Engineer: The target is a gamma-glutamylcyclotransferase family protein from Mesobacillus campisalis: MLVFVYGTLRKNESNHSFLKDAILVSQDCYTQGELYDSPYGYPFMVQADEGKVFGELYKINEHQLSELDKLEDYFGPGGDNLYERVVQTVFTPERSFDAYVYLLLDVGRQEGKLTHITCCDWIVYRQSK

The starting minibinder is: QNLSEEEREEIAREIARIAIAFNNPFFMSKIQRVALKTIPRKESGEEGPSDEQIDSMDASEEQKELLKLIARQMPEVLDLVLRRIPPPAN

Predicted structure:
Amino acid sequence: MLVFVYGTLRKNESNHSFLKDAILVSQDCYTQGELYDSPYGYPFMVQADEGKVFGELYKINEHQLSELDKLEDYFGPGGDNLYERVVQTVFTPERSFDAYVYLLLDVGRQEGKLTHITCCDWIVYRQSK
Amino acid sequence: QNLSEEEREEIAREIARIAIAFNNPFFMSKIQRVALKTIPRKESGEEGPSDEQIDSMDASEEQKELLKLIARQMPEVLDLVLRRIPPPAN
Repeated sequence: MLVFVYGTLRKNESNHSFLKDAILVSQDCYTQGELYDSPYGYPFMVQADEGKVFGELYKINEHQLSELDKLEDYFGPGGDNLYERVVQTVFTPERSFDAYVYLLLDVGRQEGKLTHITCCDWIVYRQSK
Repeated sequence: QNLSEEEREEIAREIARIAIAFNNPFFMSKIQRVALKTIPRKESGEEGPSDEQIDSMDASEEQKELLKLIARQMPEVLDLVLRRIPPPAN
């Protein structure tokens, strides 16, 4: 199974230890979406048809997926979910993959509190803050 | 009702301290869920999640009591709590 990560799970970020045993597939990939900064010091990714979000792609097993679902408070399709887990196409320099992404379907009631990250990359944005 | 800035910070520090003491990263997402639901509701004059909604969550009784305390807080306190707890995995 493949997972795309864009924020705190990325290499050298605060939650990366949850992926320490996962196989890195690409450090240089992107998927469709929009990236936002929160007032709390971590990003949100929102589903979008035309946007781009840079990140990293990892190969994980079923146990690691179960752990990520718990971390994201995801209960499956139709559950009362904090983040949605979707399948999206992820583009690497060599080829594309289908991967899991944890994201928001829309900004909802948080709309006025988020800052759009126009460079599309949490690491680049965080270093320039 | 009208808490000073120092009082708001003290409450947020204590809530964050208790939350971190559970040493449970899976509980952090439940705190985020309750806080993020409560903030916009309180800002629009509504209530946060009810005790019944929190009691239905998959958490210990001690964790549920903290979530109920969080649901009662004003948005300014909850913003401080969210800044103090470990960030979500994404």

Analyst: All structures and outcomes here come from a prediction model, and real binding may differ.

Engineer: Binder R41 sits near the like-charged target R109, and the terminal N90 hydrogen-bonds to target G7, T8 and P43. What's the predicted binding outcome of R41D with N90P?

Analyst: A large reduction, so the starting design stays. D41 forms a salt bridge with target R109, but P90 loses the T8 and P43 bonds, and binder P88 loses its backbone bonds to target T8 and N15. The disturbed tail may outweigh the new charge pair.

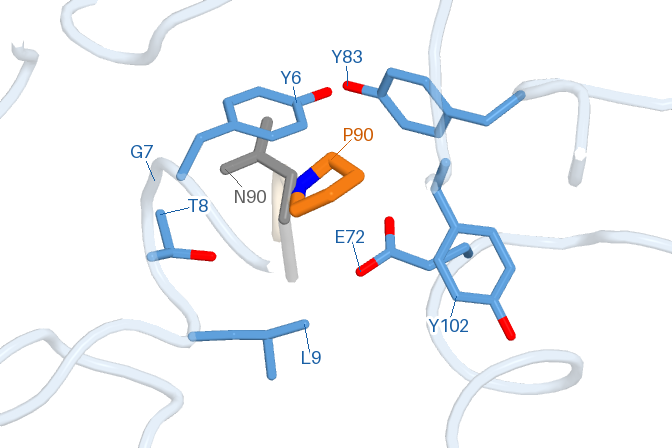
N90P near target Y6, G7 and T8, with the old side chain gray, the new one orange and target residues blue. Dashes in these pictures mark polar contacts in a single prediction; a bond that most other predictions lack is treated as absent in the text.

Engineer: Binder Q32 grazes target Y42 and L82, while A89 nestles against target L9, N15 and L71. Is the Q32F, A89K variant predicted to bind more tightly or loosely?

Analyst: Far more loosely, with no reliable placement on the target. Either larger side chain could crowd the interface.

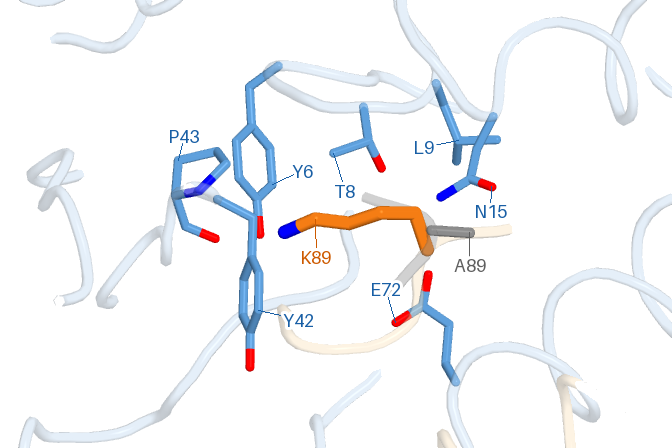
A89K overlaid on the earlier design's pose, near target L9, N15 and Y42.

Engineer: Binder F26, in helix 2, rests against target K70 and L71. Does F26D reduce predicted binding?

Analyst: Yes, sharply, and the model cannot settle on a complex. A short, charged aspartate is probably a poor substitute for a ring covering leucine and the hydrocarbon stretch of lysine.

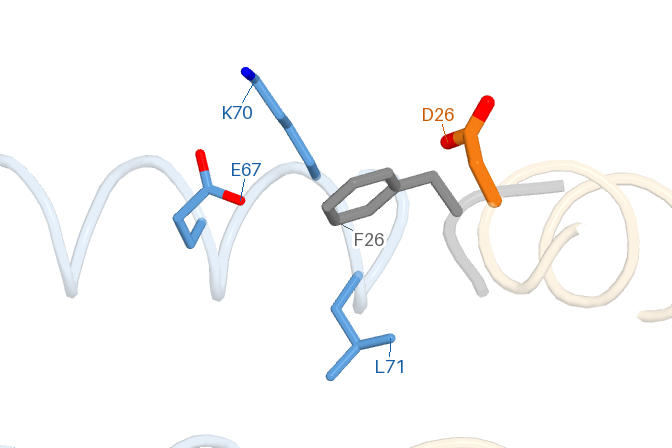
F26D beside target E67, K70 and L71.

Engineer: Binder E43, further along that helix, forms a salt bridge with target K113. What does E43L do to predicted binding?

Analyst: It improves it, and this variant becomes the running best. L43 has no persistent target contact, but binder K37 now touches target L82 and bonds to the N81 backbone. Binder E46 also loses its bridge to target R109, so those charge pairs appear dispensable. The helix may simply sit better.

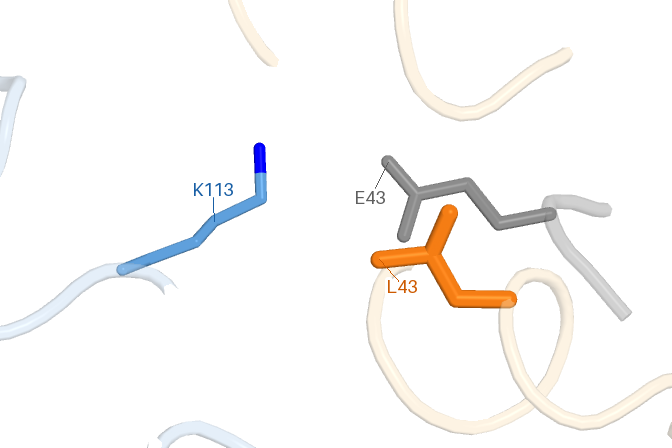
E43L with target K113.

Engineer: Binder L36 touches target F44 and L82, while I31 and S44 have no lasting contacts. Against the running best, is the I31V, L36F, S44Q variant expected to be tighter or looser?

Analyst: Tighter, and all three replacements carry forward. F36 keeps leucine's partners, adds target Y40 and Q110, and bonds to Q110 through its backbone. Q44 reaches target R109, while V31 stays uninvolved. A broad ring plausibly suits this aromatic patch, though its contribution isn't isolated.

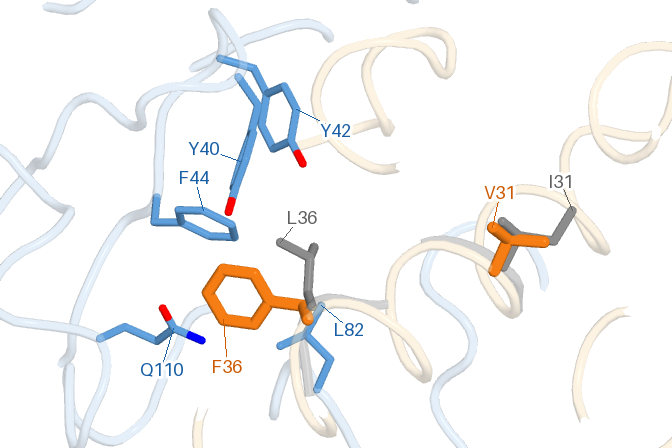
L36F and I31V, with target Y40, F44, L82 and Q110.

Engineer: Binder Q44 now leans on target R109. P87 touches target Y42, and its backbone bonds to target N15. Do Q44S and P87A reduce predicted binding?

Analyst: No, binding holds, and the running best is unchanged. A87 preserves proline's contacts, while S44 only brushes target R109. Neither the proline ring nor the glutamine seems essential.

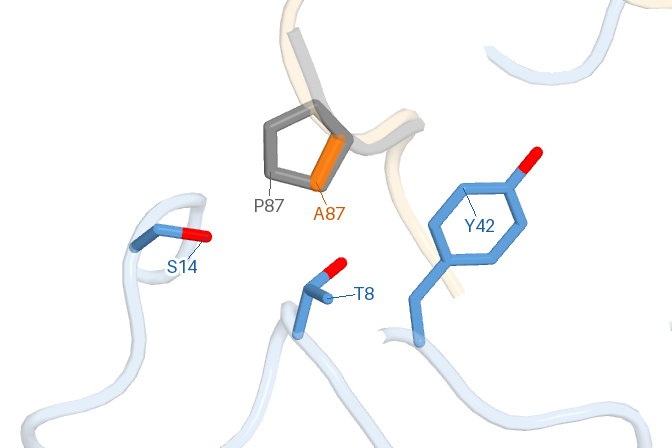
P87A near target T8, S14 and Y42.

Engineer: Binder F36 covers the aromatic patch, P87 touches target N15 and Y42, and N90 bonds to target G7, T8, L9, P43 and Y83. What's the predicted outcome of F36L, P87S and N90Q?

Analyst: A large reduction. L36 retains only target L82, while S87 keeps proline's contacts. Q90 holds its backbone bonds but loses the links to target P43 and Y83. The missing ring, an overlong terminal side chain, or both could be responsible.

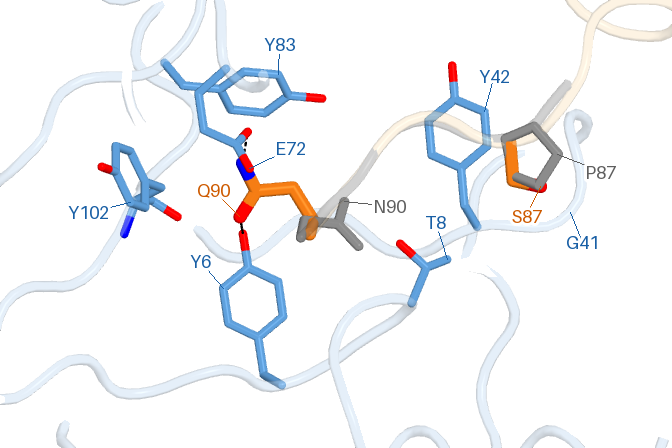
N90Q and P87S near target Y6, T8, Y42 and Y83.

Engineer: Binder A89 lies against target L9, N15 and L71. With A89K alone, is the modelled binding tighter or looser?

Analyst: Much looser. K89 touches target N15, F18 and L71 but no longer L9. On either side, binder P87 loses its bond to target N15, and N90 loses target Y6 and G7. Lysine seems too long for this spot and displaces the tail, which could also explain the earlier variant containing it.

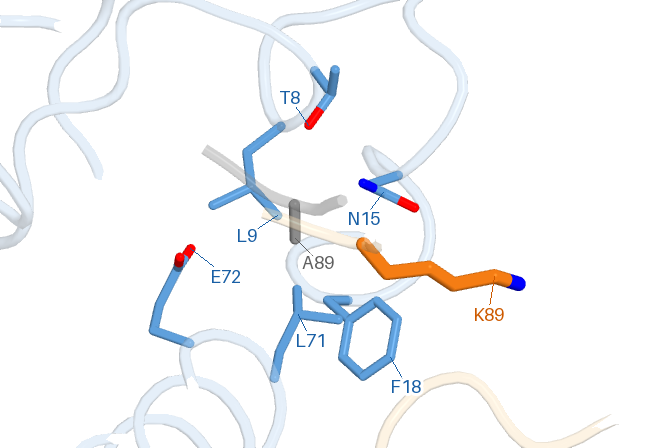
A89K among target L9, N15, F18 and L71.

Engineer: Binder S29 bonds to the target L71 backbone, K30 pairs with target D73, and Q32 bonds to target Y42 and Y83. Do S29E, K30E and Q32M reduce predicted binding?

Analyst: Yes, greatly, leaving no dependable bound arrangement. The glutamates would bring negative charge toward target D73, and methionine cannot reproduce glutamine's hydrogen bonds. Their separate effects are unresolved.

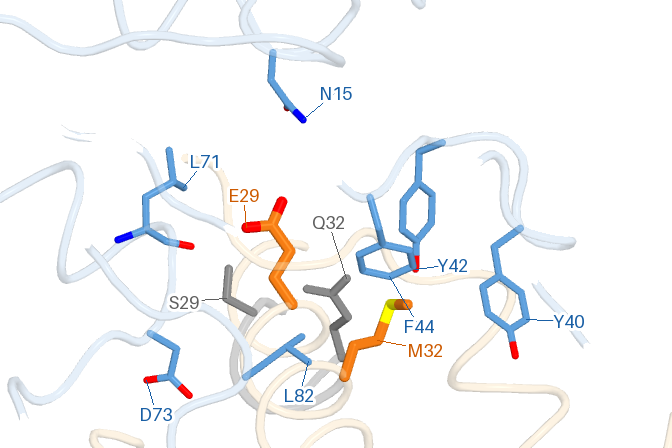
S29E and Q32M overlaid on the earlier design's pose, near target Y42, L71 and D73.

Engineer: Binder F36 contacts target Y40, F44, L82 and Q110, K37 bridges to target D80, and the binder's own L82, in helix 5, touches target Y40. What's expected from F36H, K37E and L82D?

Analyst: A large reduction in predicted binding, with the binder's position uncertain. The likely costs are more polar groups at hydrophobic contacts and an acid facing target D80, but none can be singled out.

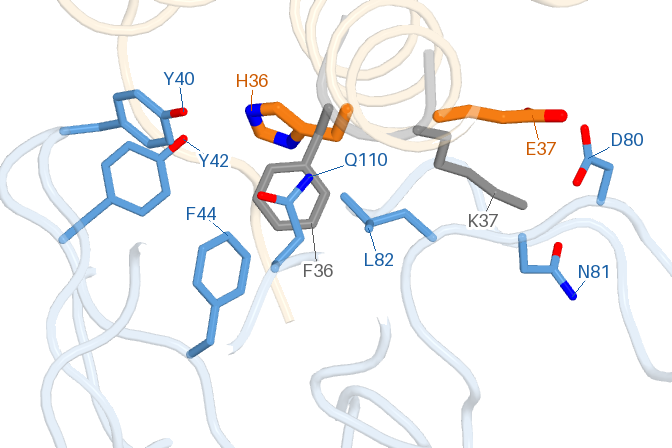
F36H and K37E overlaid on the earlier design's pose, near target Y40, F44 and D80.

Engineer: Binder K30 forms a salt bridge with target D73. Is the K30D variant predicted to be tighter or looser than the running best?

Analyst: Far looser. D30 puts a like charge beside target D73, and binder Q32 loses its contacts with target Y42, L82 and Y83. Repulsion probably shifts the helix, consistent with the variant containing K30E.

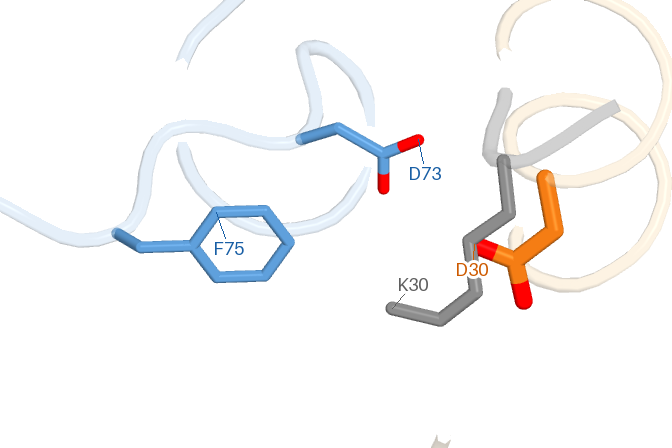
K30D beside target D73 and F75.

Engineer: Binder F26 touches target K70 and L71, and P40 touches target R109. Do F26W and P40F reduce predicted binding?

Analyst: Yes, heavily. W26 keeps target L71 but trades K70 for F18 and E67. F40 leaves target R109 for L82, V107 and Q110, and binder Q32 again loses its contacts. The added bulk may move helix 2 out of position, despite the new contacts.

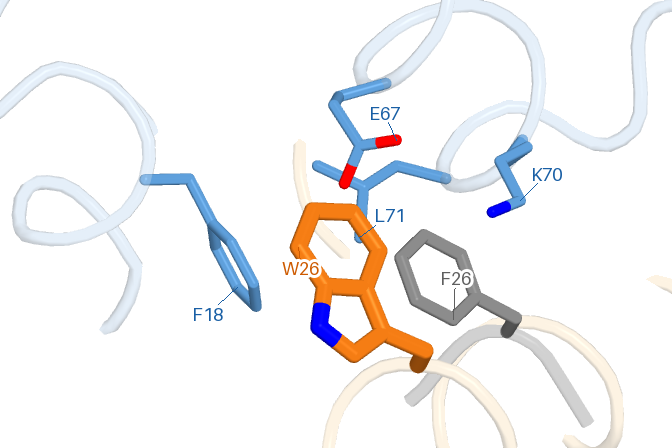
F26W among target F18, E67, K70 and L71.

Engineer: Binder P49, in a loop, has no stable target contact. P88 touches target Y42, with backbone bonds to target T8 and N15. What's the predicted outcome of P49Y with P88Q?

Analyst: An improvement, making this the running best. Y49 lies against target D80 and hydrogen-bonds to it. Q88 keeps proline's contacts and adds target Y83, while binder R33 gains a salt bridge with target D80. Either replacement may help by extending the interface without dislodging the tail.

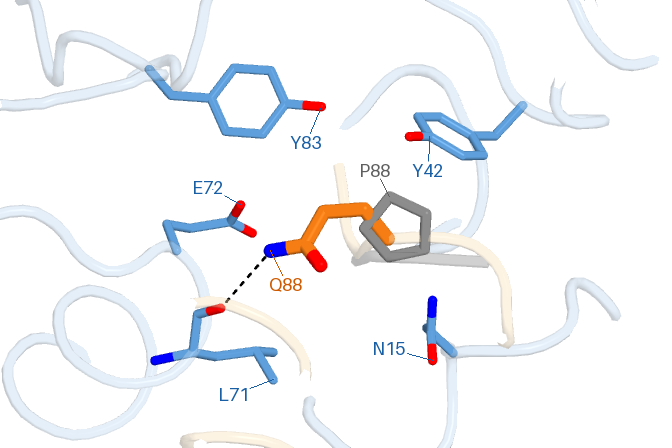
P88Q near target N15, Y42 and Y83.

Engineer: In this design, binder Q32 has no consistent target contact, and binder L82 touches target Y40. Is the Q32Y, L82V variant expected to bind more tightly or loosely?

Analyst: Much more loosely. Y32 bonds to target Y42 and touches target L82, and V82 still meets target Y40. However, binder F36 and N90 lose backbone bonds to target Q110 and L9, respectively. That hints at a shifted fit, but the contacts don't fully explain so large a drop.

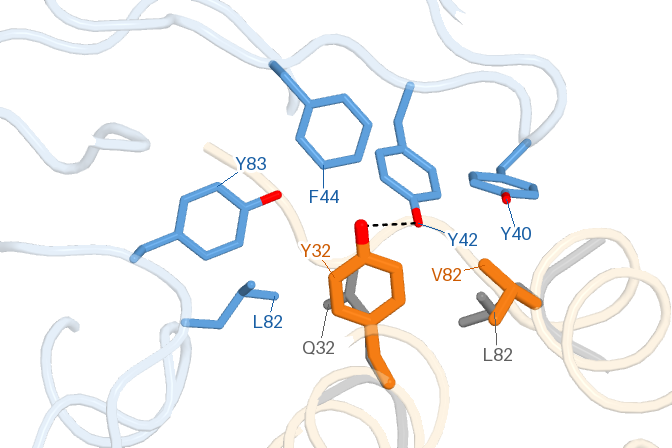
Q32Y and L82V near target Y40, Y42 and L82.

Engineer: Binder S29 hydrogen-bonds to the backbone of target L71. Does S29D reduce predicted binding?

Analyst: Yes, severely, and no convincing complex emerges. Serine can donate a hydrogen bond to a backbone carbonyl, whereas charged aspartate cannot and would sit near target E72 and D73. The same reasoning fits the variant containing S29E.

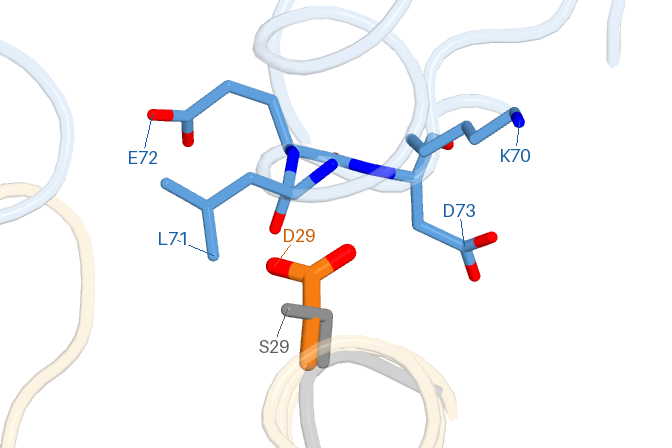
S29D overlaid on the earlier design's pose, near target L71, E72 and D73.

Engineer: Binder I39 skims target Y40, Q110 and K113, while R83 rests on target P39 and Y40. What's the predicted outcome of I39E with R83Y?

Analyst: A large reduction, with no trustworthy binding position. Glutamate may disrupt a hydrophobic edge, or tyrosine may fit poorly where flexible arginine lay. No contacts are available to distinguish these explanations.

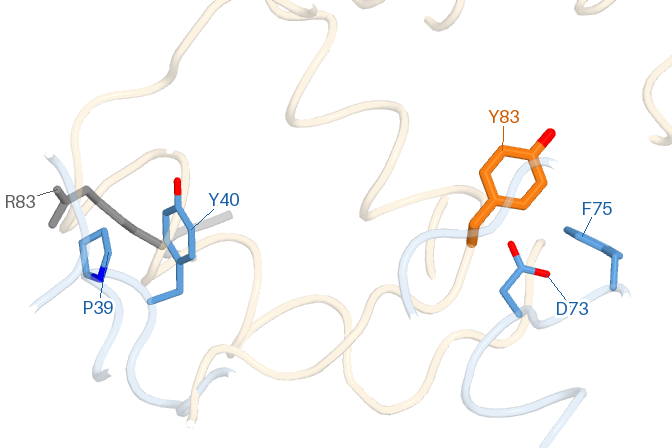
R83Y overlaid on the earlier design's pose, near target P39 and Y40.

Engineer: Which design is best overall?

Analyst: The one combining I31V, L36F, E43L, S44Q, P49Y and P88Q, predicted to bind far better than the start, with a confidently modelled interface: QNLSEEEREEIAREIARIAIAFNNPFFMSKVQRVAFKTIPRKLQGEEGYSDEQIDSMDASEEQKELLKLIARQMPEVLDLVLRRIPPQAN

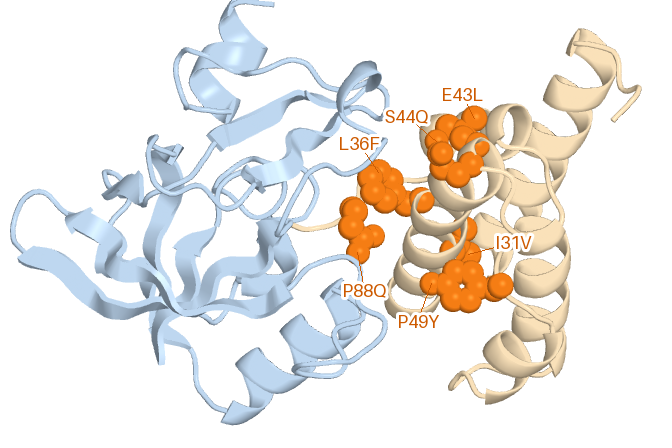
The final complex, with the target pale blue, the binder pale orange and side chains that differ from the start as orange spheres.

Engineer: What does this target want from a binder?

Analyst: Along binder helix 2, the predictions favor phenylalanine at 26 against target K70 and L71, a small hydrogen-bond donor at 29, and positive residues at 30, 33 and 37 facing target D73 and D80. The best design also has F36 against target Y40, F44 and L82, Y49 reaching target D80, and helix 5's L82 and R83 covering target Y40, though none of these is tested alone.

In the binder's tail, they favor preserving backbone bonds to target G7, T8, L9 and N15, with a small residue at 89 and probably asparagine at 90. Position 87 tolerates alanine, 88 accepts glutamine, and 43 does better with leucine than glutamate.

They argue against acids at binder 26, 29 and 30, and lysine at 89. Larger rings at 26, 32 and 40 are suspect too, though they appear only alongside other replacements.